User: The target is the dimerisation/phosphoacceptor domain of a Bacteriovoracaceae signal transduction histidine kinase: MSEEELKTLALEERTFLHDMSNHIVVAHGMATFALKVIKTNPNVDVKEVERLEKSISAINKMTELIQERRLLLHERS

The starting binder is a nanobody: QVQLVESGGGLVQPGGSLRLSCAASGFTFSNFDMYWVRQAPGKGPEWLSHMNKDGSEIKYTDSVKGRFTISRDNAKNTLYLQMNSLKPDDTAVYYCVAQNIDGKPLLYWGQGTQVTVSS

Modelled complex:
């Protein structure tokens, strides 16, 4: 693989990780705002709150995976 | 605790400019990536811009590229969004978002500031 091909692949990977992060930020915001609203309702089912909290936890895990991949990409560049 | 406080919103005519600020406290600002996100009435949130912790990587969504400029002052713990050539479609609540890069990758949201561009 040529030096130019390696630079192109690295740029594409950085772009992909950036696009993923942007979508994850939006998903995190939607879940967080929904959770705030649901928590103001005293009649809400506790299981629905748990489902949203678990969704936010999973989104945070996706952020961890992206961060690990970005660090690996920097070490090899 | 972690606080992000946006300011600088308001009513502006099409073609006008506004500068938004986001004052951060309760964390080491220089270790965080920062985002601007907006939510227009009746729409889902839209990612606008991202800046990494040292300002070396900056990205914009296409609809604001060339009109909006993200910047940060790590000494003042403040993020900025300079908005020029504003359009009615830019009417939204604008949020700053902080993401920890050096620890748990938690996301923190401000309360938002309203920007209204009258047609």
């Amino acid at each position: 693989m040529s030096e130019e091909e390696l630079k192109t692949l690295a740029l594409e990977e950085r772009t992909f990780l950036h696009d993923m992060s942007n979508h994850i930020v939006v998903a995190h915001g939607m879940a967080t705002f929904a959770l705030k609203v649901i928590k103001t309702n005293p009649n809400v089912d506790v299981k629905e709150v748990e489902r949203l909290e678990k969704s936010i936890s999973a989104i945070n895990k996706m952020t961890e995976l992206i961060q690990e991949r970005r660090l690996l990409l920097h070490e090899r560049s | 605790q972690v606080q992000l406080v946006e300011s600088g919103g308001g009513l502006v005519q099409p073609g006008g400019s506004l500068r938004l600020s986001c004052a951060a406290s309760g964390f080491t600002f220089s270790n965080f990536d920062m985002y601007w996100v907006r939510q227009a009435p009746g729409k889902g949130p839209e990612w606008l811009s991202h800046m990494n912790k040292d300002g070396s990587e900056i990205k914009y969504t296409d609809s604001v590229k060339g009109r909006f400029t993200i910047s940060r002052d790590n000494a003042k713990n403040t993020l900025y969004l300079q908005m020029n050539s504003l359009k009615p479609d830019d009417t939204a609540v604008y949020y700053c978002v902080a993401q920890n890069i050096d620890g748990k990758p938690l996301l923190y949201w401000g309360q938002g500031t309203q920007v209204t561009v009258s047609s």

Where do they meet?

Advisor: On a helical face of the target. The nanobody's framework covers target His18, Asn22, Val26, Met30 and Phe33, while CDR3 lies across target Val25, His28, Asn60, Thr63, Glu64 and Gln67. Numbering is sequential along each chain, not by an antibody scheme. Structures and outcomes here all come from computer prediction, with nothing measured in a lab.

User: Binder Leu107, in CDR3, rests against target Val25 and His28. With Leu107Tyr, is predicted binding up, down or flat?

Advisor: Flat, so the start remains the incumbent. Tyrosine keeps those contacts and hydrogen-bonds to target Thr63, but losses elsewhere, including binder Asp33's salt bridge to target Arg70, may cancel the benefit.

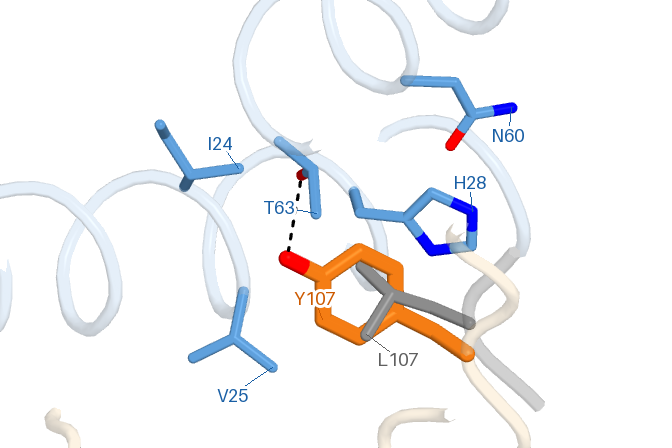
Leu107Tyr near target Val25, His28 and Thr63, with the old side chain gray, the new one orange and the target blue. Here and below, any dashes link polar atoms that lie close in one sampled model; only those that persist from model to model count as bonds in the text.

User: Binder Tyr35, in CDR1, touches target Val25. Is Tyr35Arg an upgrade?

Advisor: Yes, a predicted upgrade, and the new incumbent. Arginine still touches Val25 and hydrogen-bonds to target Asn22, while binder Trp47 loses its bond there. A long aliphatic stem with a polar tip probably suits this mixed patch.

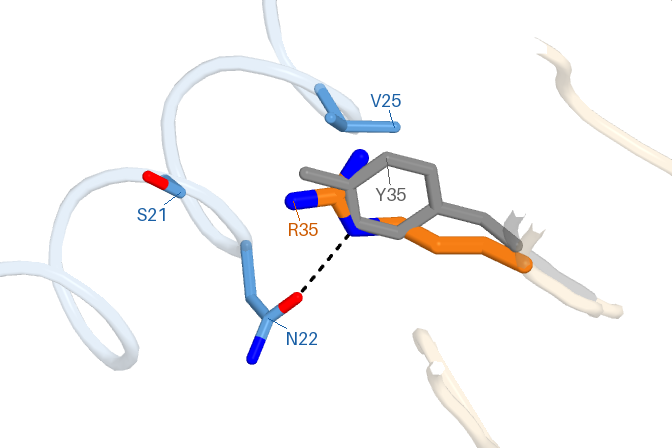
Tyr35Arg beside target Ser21, Asn22 and Val25.

User: Binder Asn100, in CDR3, has no lasting target contact. Does Asn100Tyr raise, lower or preserve binding?

Advisor: It lowers predicted binding. Tyrosine finds no partner either, and binder Asp33 and Trp109 lose their bonds to target Arg70 and His28. The effect may be indirect, through loop shape.

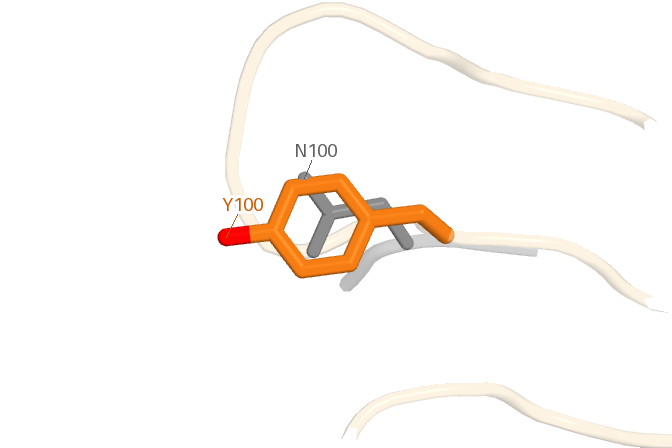
Asn100Tyr, with no target residue close enough to draw.

User: Binder Lys59, in CDR2, lies against target His18. How does Lys59Leu stack up against the incumbent?

Advisor: Behind it in predicted binding. Leucine still meets His18, but binder Arg35 loses its hydrogen bond to target Asn22, which may account for the drop.

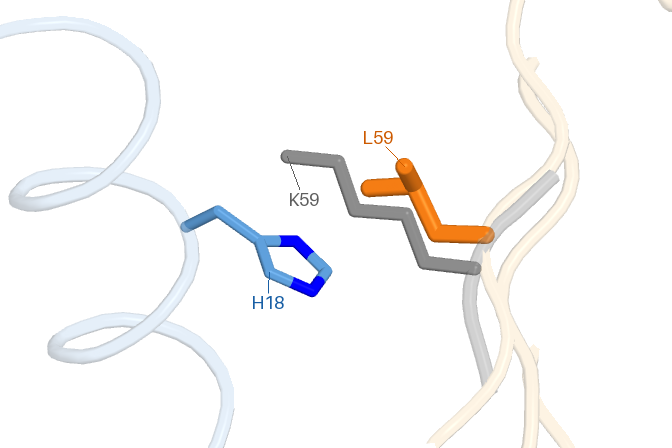
Lys59Leu beside target His18.

User: Binder Arg35 contacts target Asn22 and Val25, Lys59 meets target His18, and CDR3's Lys104 grazes target Glu64. Does Arg35His + Lys59Asn + Lys104Asn gain or lose affinity?

Advisor: It loses a great deal of predicted affinity, and no reliable binding arrangement emerges. Losing arginine's reach is a plausible cause, but the mutations can't be separated here.

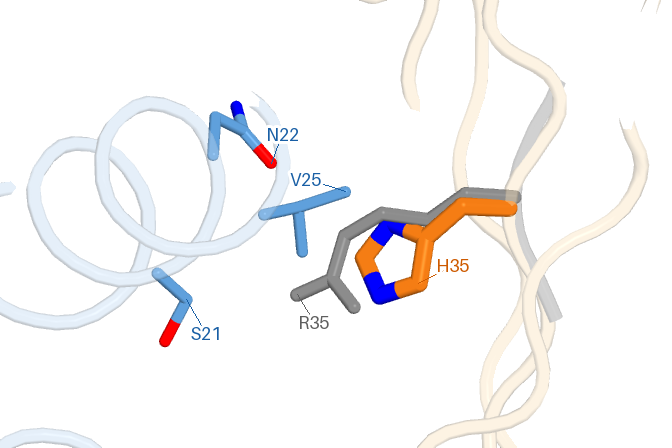
Arg35His near target Ser21, Asn22 and Val25.

User: Binder Ile101, in CDR3, only brushes target Gln67. Is Ile101Phe going to bind worse?

Advisor: Yes, it is predicted to. Residue 101 now lies against target Gln67 and Arg70, with a backbone hydrogen bond to Gln67, while binder Pro105 loses touch with Gln67. The ring may be too bulky for this polar edge.

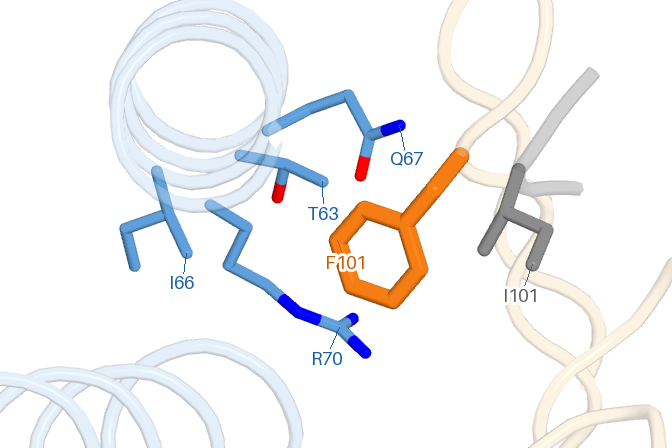
Ile101Phe near target Gln67 and Arg70.

User: Take Arg35Tyr + Ile101Met + Leu107Met, changing the binder's contacts with target Asn22, Val25, Gln67 and His28. Up, down or flat?

Advisor: Far down in the prediction, with no dependable docking. Undoing the favorable Arg35 probably contributes, though the methionines may too.

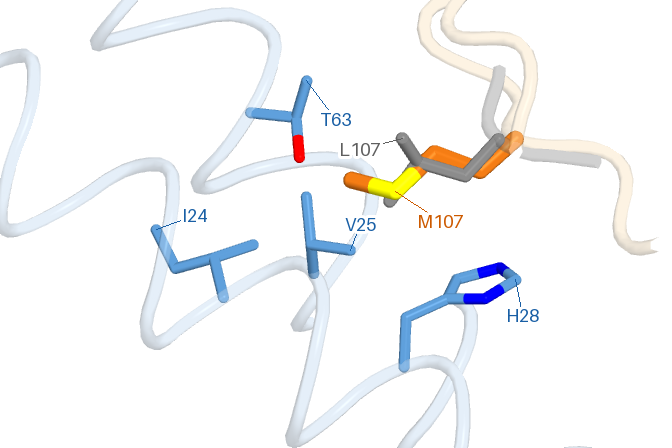
Leu107Met near target Val25, His28 and Thr63.

User: Is Leu107Val, shortening the binder side chain on target Val25 and His28, an upgrade?

Advisor: No, a predicted downgrade. Valine keeps His28 but misses Val25, and binder Trp109 loses its hydrogen bond to His28. These losses may together loosen the patch.

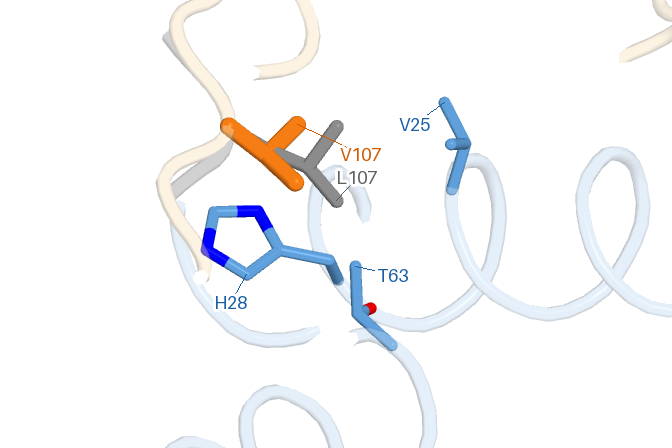
Leu107Val near target Val25, His28 and Thr63.

User: Binder Val97, in CDR3, also touches target Val25. Does Val97Met raise, lower or preserve binding?

Advisor: It preserves predicted binding, and the incumbent stays. Methionine keeps the contact while binder Leu107 loses its own, so the longer chain may merely redistribute the packing around Val25.

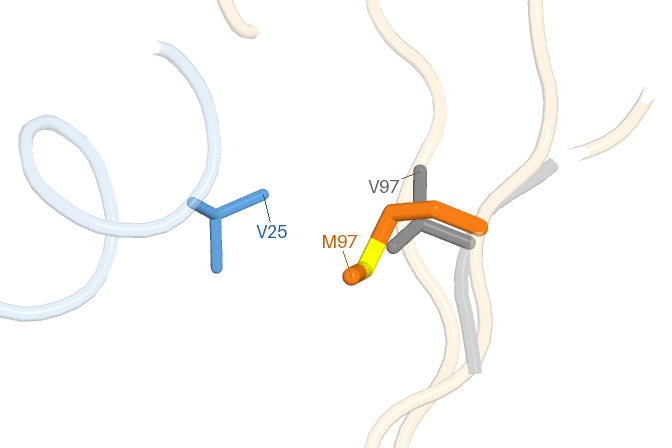
Val97Met beside target Val25.

User: How does Leu107His, again at target Val25 and His28, compare with the incumbent?

Advisor: It falls behind in the prediction. Histidine keeps both contacts and adds target Thr63, though without tyrosine's hydrogen bond. Binder Trp109's bond to His28 goes, but it also goes with tyrosine, so it can't be the whole explanation.

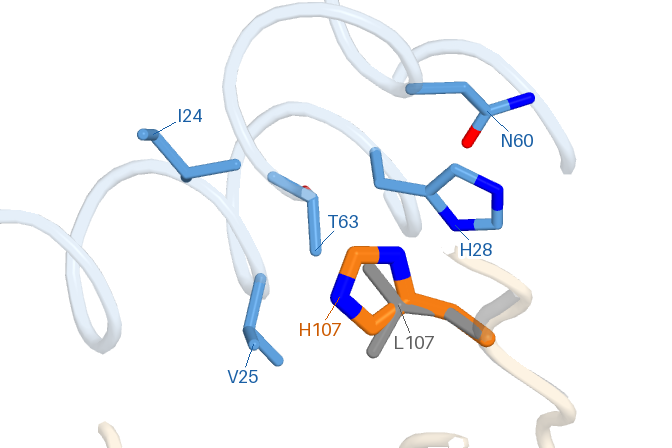
Leu107His near target Val25, His28 and Thr63.

User: Binder Pro105, in CDR3, sits on target Thr63, Glu64 and Gln67; Ile101 skims Gln67, and Arg35 contacts target Asn22 and Val25. Does Arg35Tyr + Ile101Leu + Pro105Leu gain or lose affinity?

Advisor: It loses heavily in predicted affinity, leaving the binder's placement uncertain. Removing Arg35 or the loop-stiffening proline could be responsible, but no mutation is isolated.

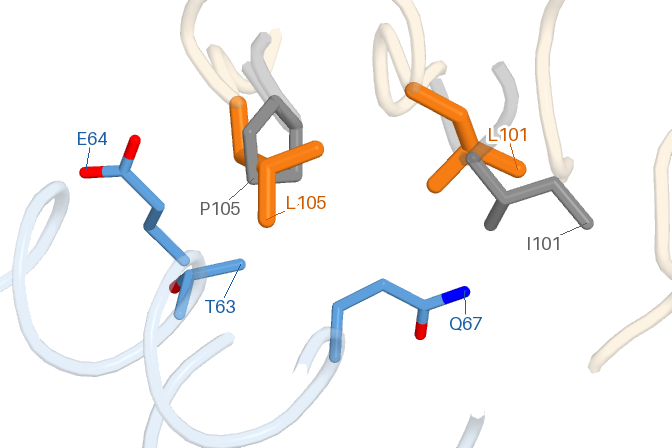
Pro105Leu and Ile101Leu near target Thr63, Glu64 and Gln67.

User: Will Ile101Tyr, at the binder's light contact with target Gln67, bind worse?

Advisor: Yes, worse in the model, although tyrosine contacts Gln67 and hydrogen-bonds to target Arg70. As with phenylalanine, binder Pro105 leaves Gln67, suggesting that a ring here unsettles the loop.

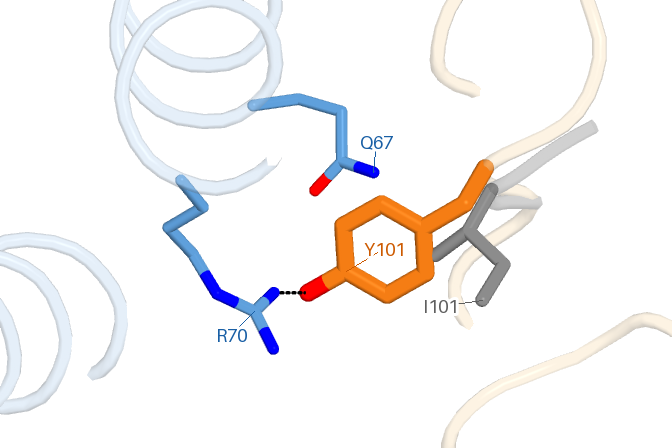
Ile101Tyr beside target Gln67 and Arg70.

User: Binder Asp102, in CDR3, makes no consistent target contact. Is Asp102Leu up, down or flat?

Advisor: Predicted flat, so it isn't kept. Leucine doesn't engage the target either, and the charge here seems to matter little.

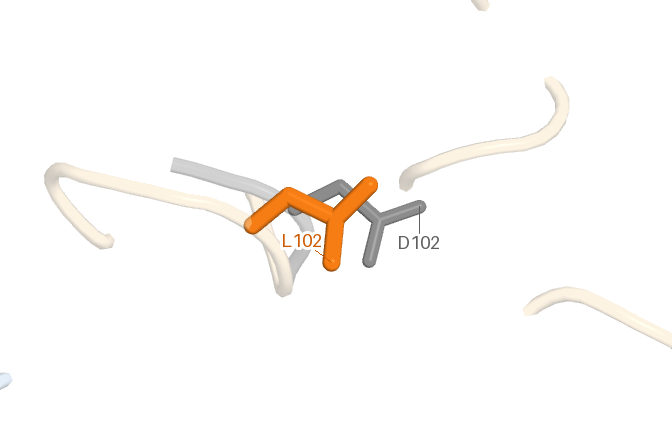
Asp102Leu, with no target residue near enough to show.

User: Binder His50, in CDR2, grazes target His18 and Arg70. In CDR3, Gln99 skims target Thr63 and Gln67, and Ile101 skims Gln67. Is His50Thr + Gln99Val + Ile101Gln an upgrade?

Advisor: No, a large predicted downgrade, with no trustworthy complex. Such faint contacts don't explain it; these residues may help shape the binding surface.

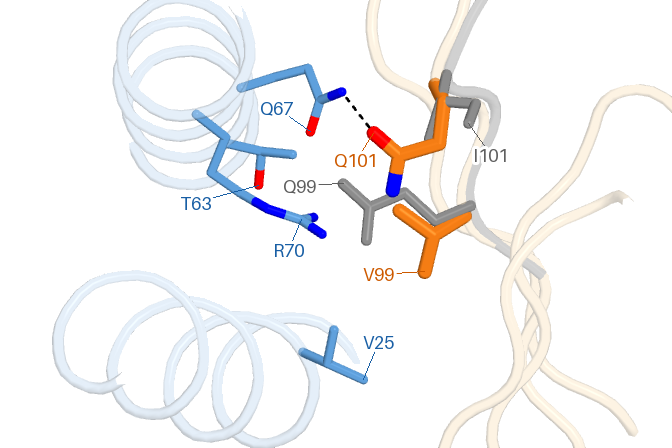
Ile101Gln and Gln99Val near target Thr63, Gln67 and Arg70.

User: Does Lys59Asn alone, at the binder's contact with target His18, raise, lower or preserve binding?

Advisor: It preserves predicted binding and isn't adopted. Asparagine has no stable hold on His18, so lysine's contact seems dispensable. That points toward Arg35His or Lys104Asn in the earlier combination.

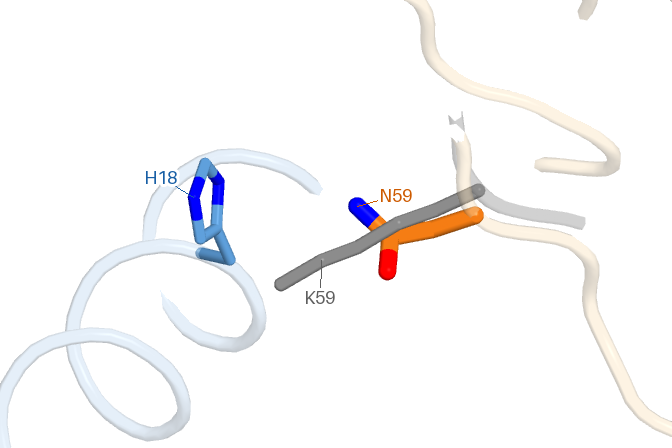
Lys59Asn near target His18.

User: And how does Lys59Trp, at that same target His18 contact, stack up?

Advisor: Ahead in predicted binding, making it the incumbent. Tryptophan lies against His18, binder His50 gains a hydrogen bond to it, and binder Arg35 gains one to target Ser21, although binder Asp33's salt bridge goes. Since leucine does worse, the broad ring probably matters more than hydrophobicity alone.

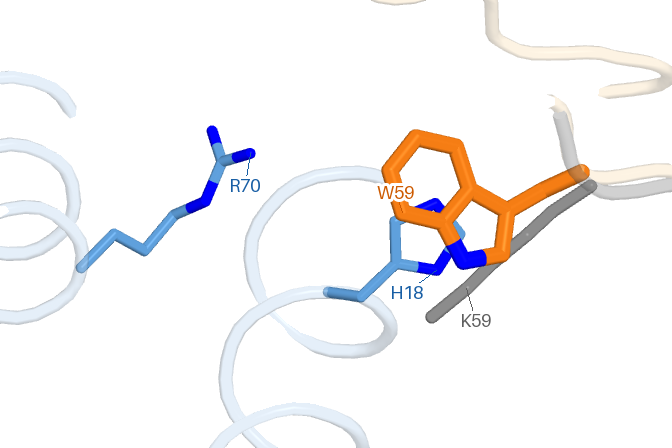
Lys59Trp near target His18 and Arg70.

User: Binder Asp33 (CDR1) and Glu57 (CDR2) lightly touch target Arg70 and Arg14 respectively, and Leu106 (CDR3) meets target Asn60. Does Asp33Leu + Glu57Tyr + Leu106Phe gain or lose affinity?

Advisor: Predicted affinity drops sharply, and the model can't place the binder reliably. Removing acids near target arginines may hurt, as may crowding Asn60; their shares are unknown.

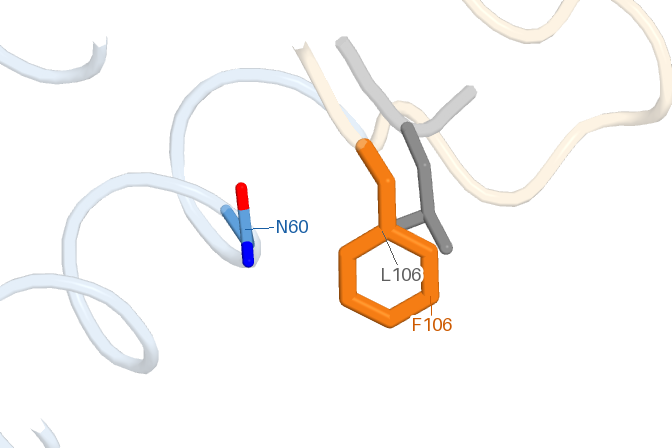
Leu106Phe beside target Asn60.

User: Binder Val97 touches target Val25, Ile101 brushes target Gln67, and Leu107 covers target Val25 and His28. Is Val97Ile + Ile101Leu + Leu107Thr going to bind worse?

Advisor: No, better by prediction, and it becomes the incumbent. Ile97 holds Val25, Leu101 settles against Gln67 as binder Pro105 leaves it, and Thr107 keeps only His28. The larger Ile97 may compensate for the smaller Thr107, but no mutation can be credited alone.

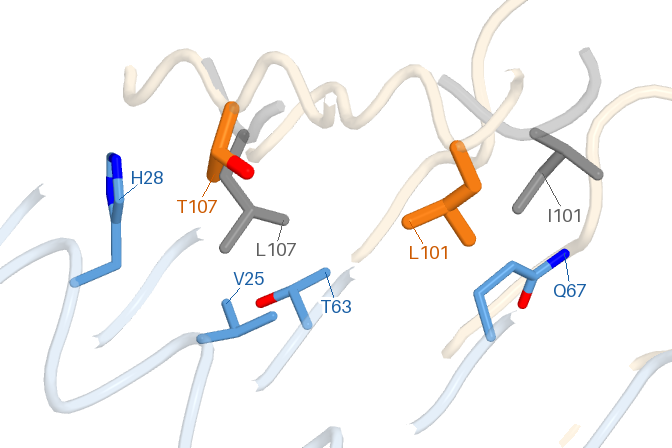
Leu107Thr and Ile101Leu near target Val25, His28, Thr63 and Gln67.

User: Which design is best overall?

Advisor: That one, carrying Tyr35Arg + Lys59Trp + Val97Ile + Ile101Leu + Leu107Thr. Its predicted binding is far better than the start's, though the modelled interface is only moderately confident.

Its sequence is: QVQLVESGGGLVQPGGSLRLSCAASGFTFSNFDMRWVRQAPGKGPEWLSHMNKDGSEIWYTDSVKGRFTISRDNAKNTLYLQMNSLKPDDTAVYYCIAQNLDGKPLTYWGQGTQVTVSS

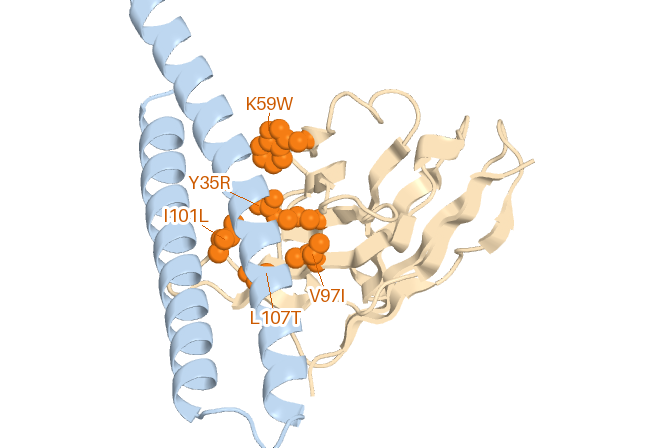
The final complex, with the target pale blue, the binder pale orange and side chains that differ from the start as orange spheres.

User: What does this target want from a binder?

Advisor: The predictions favor arginine at binder position 35, bonding to target Ser21 and Asn22 while touching Val25, and tryptophan at 59, joining binder Trp47 and His50 around target His18. Binder Pro45, Tyr95 and Trp109, never varied, cover the nonpolar stretch of target Val25, Val26, Gly29, Met30 and Phe33. Binder Glu57 forms a salt bridge with target Arg70.

In CDR3, they favor Ile97 on target Val25, Leu101 on Gln67 and Thr107 on His28 as a set, with Pro105 retained against target Thr63 and Glu64.

They disfavor aromatic rings at binder 101, tyrosine at 100, leucine at 59, and valine or histidine alone at 107. Every combination that replaces Arg35 fares far worse, and extra contacts alone don't guarantee better predicted binding.